Mutating a minibinder against a DUF7674 protein

The target, a DUF7674 domain-containing protein from unclassified Bacteroidota: METRIHKALYQWFPDAFSDDKKSVIESDYITLRRLAKYEIKLINGNCENKTEPFKIINLLYSEGSLYEKNTIENEFLKVIASEEKSMTLQEHLNLMPEALRSIYLKVILQN

The starting binder: VEDSAELLWRILQEFRRPIRRARFSKNGKKKKPKLLAFARRQAKILREISDPEIKELFEDIFGVFLKVALSL

Backbone model:
């Protein structure tokens, strides 16, 4: 069955998943990792919609189960954090809703 | 400004290091006393910070650190 995370991400970011076949439902882990890579591309390209993945992830996280919160942290936030540098951190935090910033810092500190 | 961004990164790495050491250490289960001692030293530094922008940044990271340390 399609999860809450999968439904939301495919609904809000069809361009991130446009090459997927409709009969294949990927796991939340793969879906979130793909969104993280998509977000990195949006940031690197200075795209107008680069803040939107963070907004949707914040909504999913805020009302998320323990499973959903942990999966978002480990598969989306951790991927973005793995590419952080001293020169990019503040810029990336500024793209995030306030509530997500502390969660992102937690992910960095834990890894 | 470049100093602010580098300061954020440096503060974050200072708090990250003891967590990484605690997580990857083979030295038993007494991880929290070492993290508590680190936290006391950082609390002293925090009280001495006069620049309100730097103080707020330090406080934010310190708060996140405490949450992570309690979860270990």
């Amino acid at each position: 069955m399609e999860t809450r995370i999968h439904k939301a991400l495919y609904q809000w970011f069809p361009d991130a998943f446009s090459d997927d076949k409709k009969s294949v439902i990927e796991s939340d882990y793969i879906t979130l990792r793909r969104l993280a890579k998509y977000e990195i591309k949006l940031i690197n390209g200075n795209c107008e919609n680069k803040t939107e993945p963070f907004k949707i992830i914040n909504l999913l996280y805020s009302e998320g189960s323990l499973y959903e919160k942990n999966t978002i942290e480990n598969e989306f936030l951790k991927v973005i954090a793995s590419e952080e540098k001293s020169m990019t951190l503040q810029e990336h935090l500024n793209l995030m809703p306030e509530a997500l910033r502390s969660i992102y810092l937690k992910v960095i500190l834990q890894n | 400004v470049e100093d602010s961004a580098e300061l954020l990164w440096r503060i974050l790495q200072e708090f990250r290091r003891p967590i990484r050491r605690a997580r990857f250490s083979k030295n038993g289960k007494k991880k929290k006393p070492k993290l508590l001692a680190f936290a006391r030293r950082q609390a002293k530094i925090l009280r001495e910070i006069s620049d309100p922008e730097i103080k707020e940044l330090f406080e934010d990271i310190f708060g996140v650190f405490l949450k992570v340390a309690l979860s270990l």

The binder has 72 residues and carries every mutation; residues numbered 84 and above are the target's. On binder helix 1, L8 lies against L89 and Q90, and W9 against L89 and the E84 to S86 loop. L12 meets the hydrophobic L105, I108 and L109, while R16 and R23 hydrogen-bond to backbone near the target's C-terminus. From helix 3, V64 and V68 cover the target's last helix. All structures and binding outcomes here are computational estimates, and none has been measured.

What do F15I and R16M do to the starting design? Predicted affinity decreases sharply. F15 only grazes L109, but R16 hydrogen-bonds to the backbone of I108 and N111, which methionine's side chain cannot do. The mutant cannot be placed reliably on the target, so the cause is uncertain.

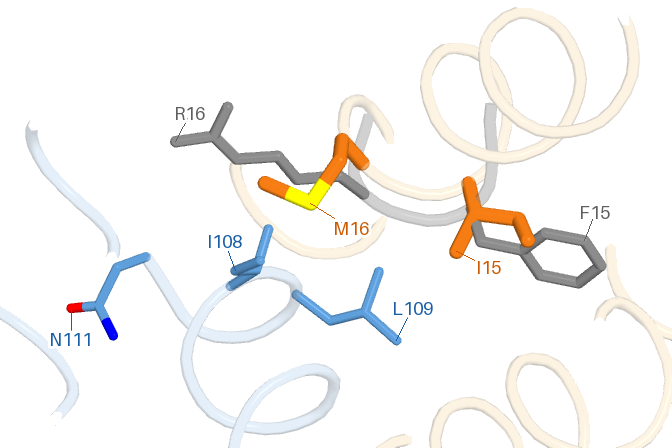
R16M and F15I overlaid on the earlier pose near I108, L109 and N111, with old side chains gray, new ones orange and target residues blue. The close-ups each come from a single predicted structure, whose polar contacts are dashed; the text goes by what most predictions agree on, which may be fewer bonds.

What about F15E with I61V? Predicted affinity is much lower. Both original residues brush L109, and no dependable complex emerges without them. A charge beside that leucine may be costly, or the binder's own packing may suffer.

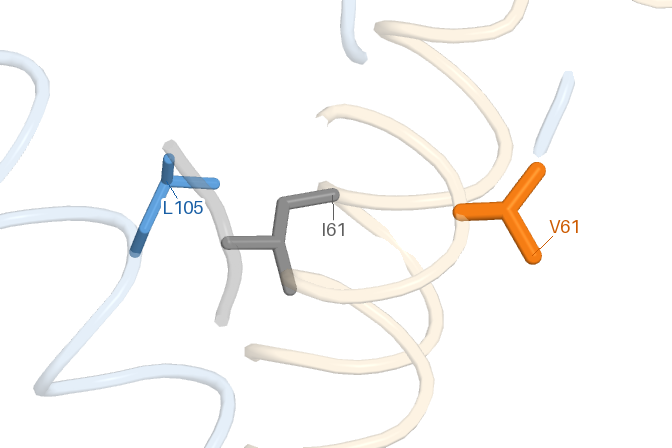
I61V overlaid on the earlier pose, beside target L105.

How do R23H and V68K fare? The pair is computed to be strongly unfavorable, with no clear binding mode. Histidine may fall short of the Q110 backbone that R23 reaches, and lysine puts a positive charge where V68 rests against K106.

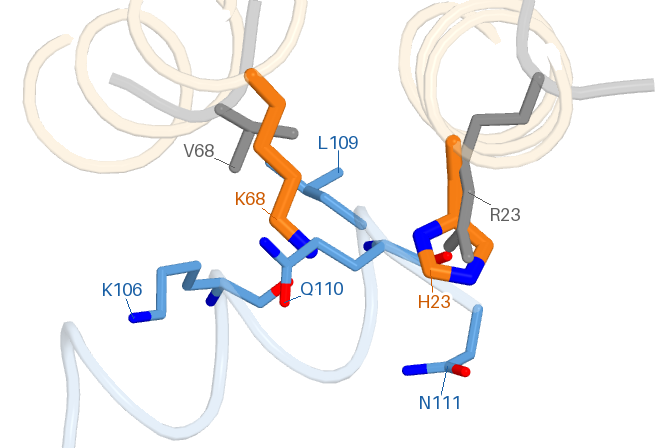
V68K and R23H on the earlier pose, with target K106, L109, Q110 and N111.

What if we make W9K and F15L? Predicted affinity decreases greatly, and the mutant's position is unresolved. Lysine lacks the broad ring that W9 lays against the target's loop and L89, a plausible loss, though F15L could also contribute.

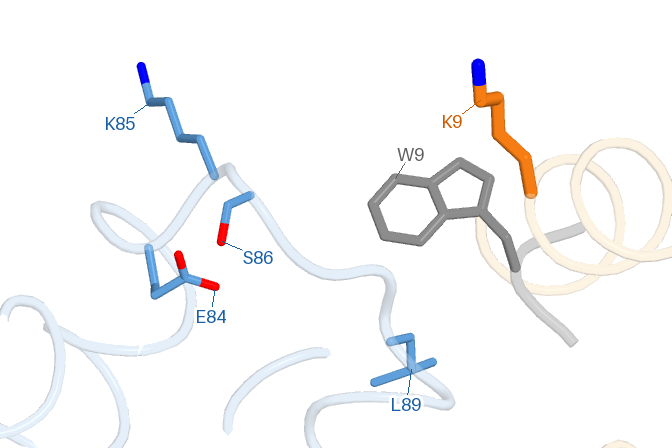
W9K beside target E84, K85, S86 and L89.

Where do L8Q, L12Q, R20Y and I61A lead? To far lower predicted affinity, with no trustworthy placement. R20 and I61 touch the target only lightly, so suspicion falls on the polar glutamines, which replace leucines covering L89, L105, I108 and L109.

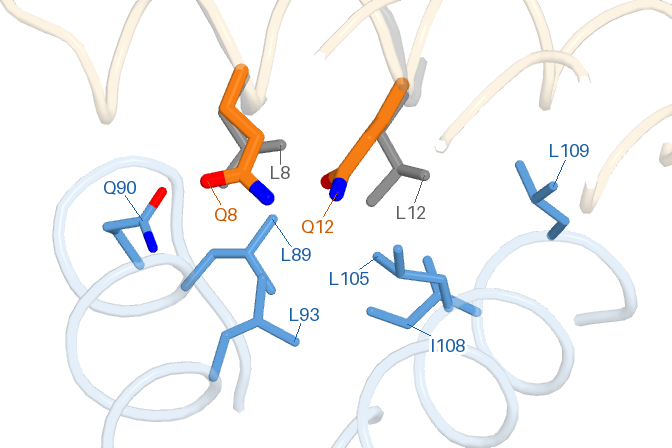
L12Q and L8Q on the earlier pose, facing target L89, Q90, L105, I108 and L109.

What would you expect from D3T and L57F? Predicted affinity is much higher, and this becomes the best design so far. Loop position 3 has no lasting target contact either way. On helix 3, F57 reaches L89, where L57 had no steady partner. Nearby, E53 gains a hydrogen bond to Q90 and I61 meets L105, while L8 leaves L89 and L12 trades L105 and L109 for it. The larger ring probably fills hydrophobic space, although it is not tested alone.

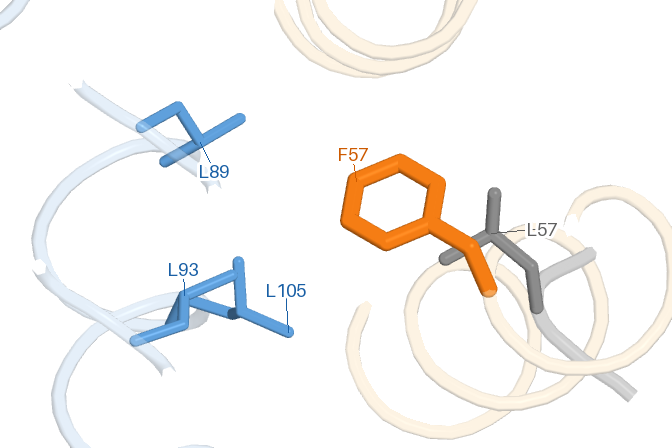
L57F among target L89, L93 and L105.

On that background, what do R16N and R23K bring? A large decrease in predicted affinity. K23 keeps the hydrogen bond to Q110, but the short N16, while still touching L109, loses those to I108 and N111. New contacts with M87 and Q90 appear at the start of helix 1, apparently too little to offset this and the separation of F57 from L89 and of I19 and I61 from L109.

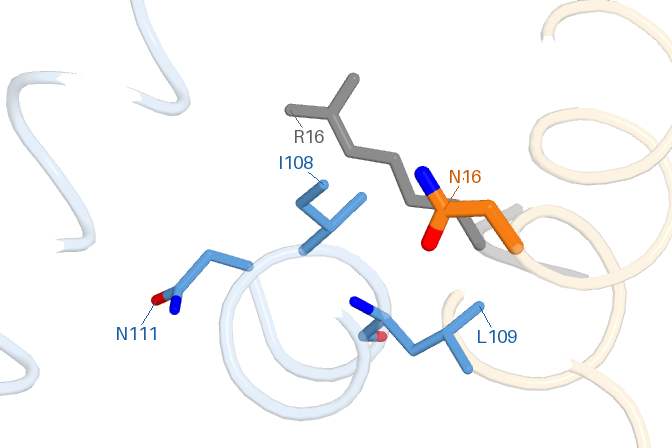
R16N near target I108, L109 and N111.

And R16K, R20N, I61L and F65E together? They are computed to be highly unfavorable, leaving no credible complex to inspect. R16, I61 and F65 all border L109, and R20 skims N111. One suspect is the charged glutamate in hydrophobic surroundings.

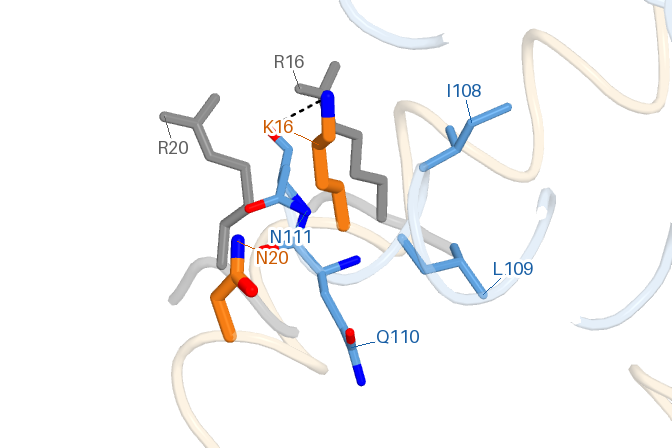
R16K and R20N beside target I108 through N111.

How does W9Y do alongside R16E? Predicted affinity is far lower, and the binding geometry is uncertain. Tyrosine keeps a ring for the target's loop, but glutamate cannot donate arginine's hydrogen bonds and may be repelled by backbone oxygens at I108 and N111.

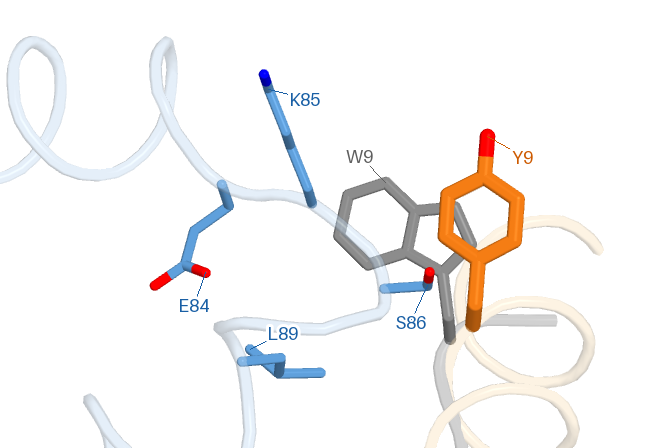
W9Y overlaid on the earlier pose, with target E84, K85, S86 and L89.

What follows from E53N and V64R? Predicted affinity decreases steeply, without a convincing placement. E53N alters a hydrogen-bond partner of Q90. V64 nestles among S102, L105, K106 and L109, where a long, charged arginine probably fits poorly.

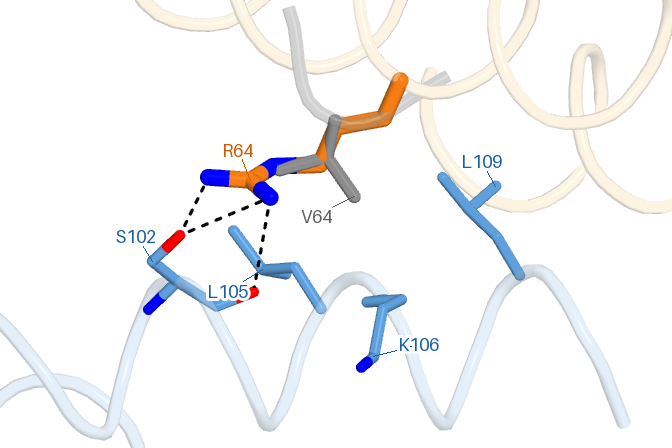
V64R among target S102, L105, K106 and L109.

What happens with I19T and I61F? This mutant's predicted affinity is much lower, and its contacts cannot be read reliably. Both isoleucines lean on L109, and I61 also on L105. Threonine offers less hydrophobic surface, while phenylalanine may crowd the interface.

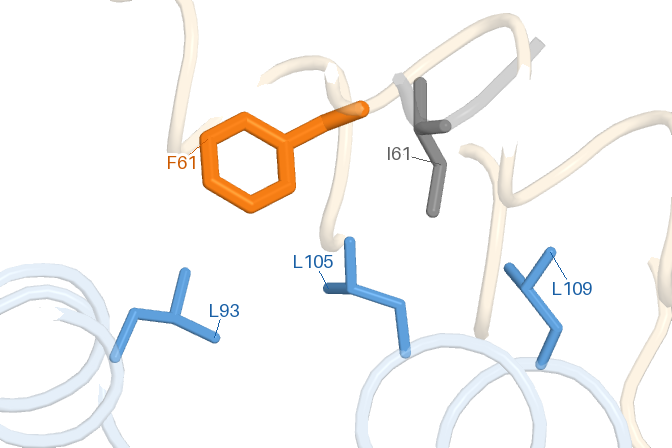
I61F on the earlier pose, near target L93, L105 and L109.

How about A5Y, L12V, I19D and R23K? The combination is computed to be very unfavorable, with no well-defined complex. Tyrosine adds bulk near S86, valine shortens the reach toward L89 and I108, and aspartate brings charge to L109. Any of these, or the lysine near Q110, could be responsible.

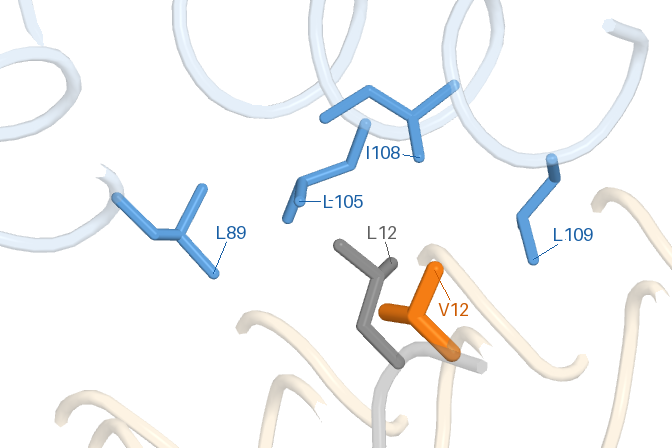
L12V facing target L89, L105, I108 and L109.

What if W9Y is paired with E53L? Predicted affinity increases, and both mutations are carried forward. Y9 keeps tryptophan's contacts with E84, K85, S86 and L89, while L53 gives up the hydrogen bond to Q90. E6 now meets M87, and F57 shifts from L89 to L105. These contacts do not clearly explain the gain, but tyrosine's acceptance here points to R16E as the likelier problem in the earlier pairing.

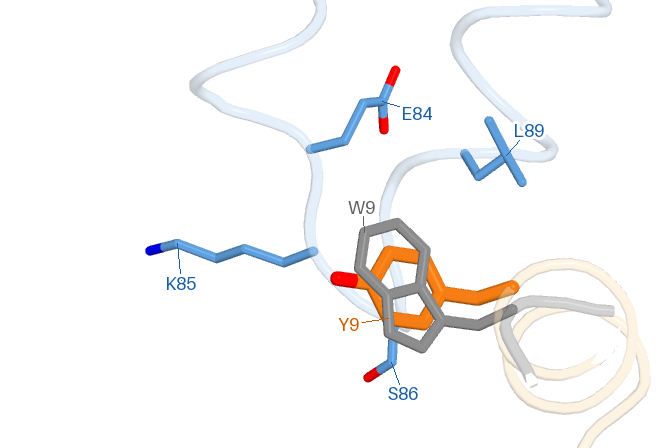
W9Y against target E84, K85, S86 and L89.

What comes of adding L8W, I19L, I54L and D60T? Predicted affinity is higher, making this the best design so far. W8 retains Q90 and extends to L93, plausibly burying more hydrophobic surface. L19 stays on L109, position 54 still has no steady contact, and T60 newly brushes S102 and L105. A5 engages M87 and Q90, while R16 loses its bond to I108 and I61 leaves L109. No single mutation can take the credit.

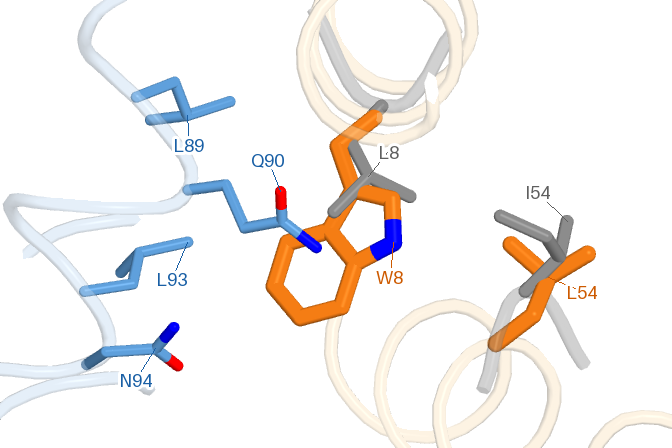
L8W and I54L with target L89, Q90, L93 and N94.

How does that design respond to L12F and R23N? Its predicted affinity decreases greatly. F12 touches L89, I108 and L109 just as leucine does, whereas N23 loses the backbone hydrogen bond and hardly reaches Q110. That lost reach may explain the result, though the ring could also fit less comfortably.

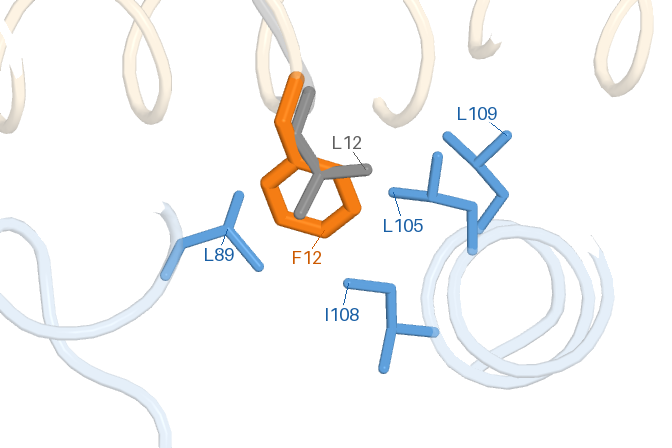
L12F beside target L89, L105, I108 and L109.

What do R16K and I61L do as a pair? Predicted affinity is essentially unchanged, and neither is kept. K16 holds on to L109 and adds I108, and L61 adds L109 to L105. Meanwhile L12 leaves L109, and positions 16 and 20 lose their hydrogen bonds to N111. Those bonds therefore seem replaceable, and R20N or F65E looks more suspect in the earlier mutant containing this pair.

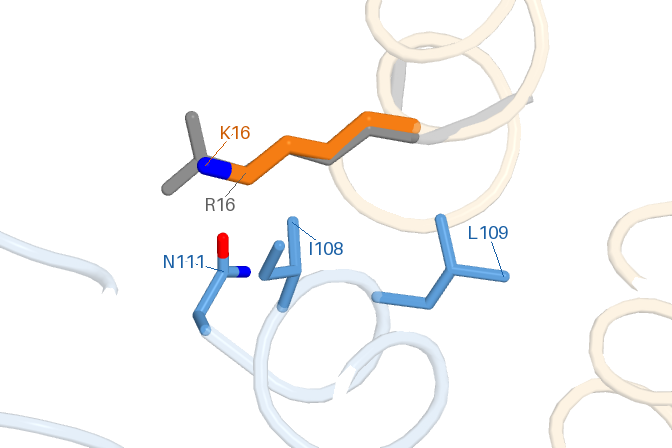
R16K near target I108, L109 and N111.

The best design overall carries D3T, L8W, W9Y, I19L, E53L, I54L, L57F and D60T, and has far higher predicted affinity than the start: VETSAELWYRILQEFRRPLRRARFSKNGKKKKPKLLAFARRQAKILREISDPLLKEFFETIFGVFLKVALSL

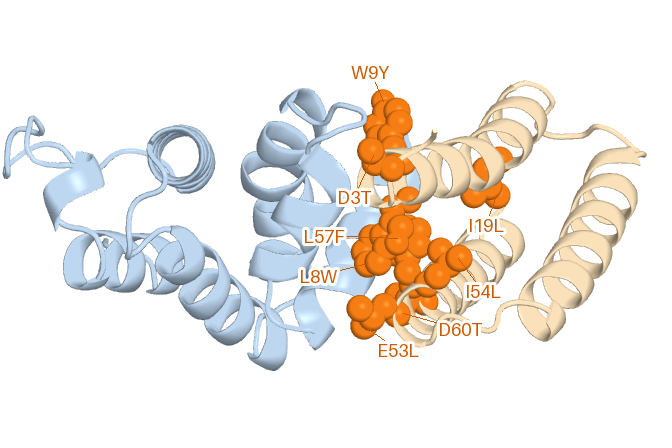
The final complex, with the target pale blue, the binder pale orange and mutated side chains as orange spheres.

So what does this target want? The predictions favor hydrophobic cover for L89, L93, L105, I108 and L109: aromatic rings at binder positions 8, 9 and 57, and aliphatic side chains at 12, 19, 61 and 64, with valine at 68 beside Q110. Near the target's C-terminus they favor long, positive side chains, arginine or lysine at 16 and arginine at 23. They disfavor mutants that put polar or charged groups on the hydrophobic face, shorten 16 or 23, make 16 acidic, place phenylalanine at 12 or 61, or replace F15. Because every mutant combines changes, each single-position preference remains an inference.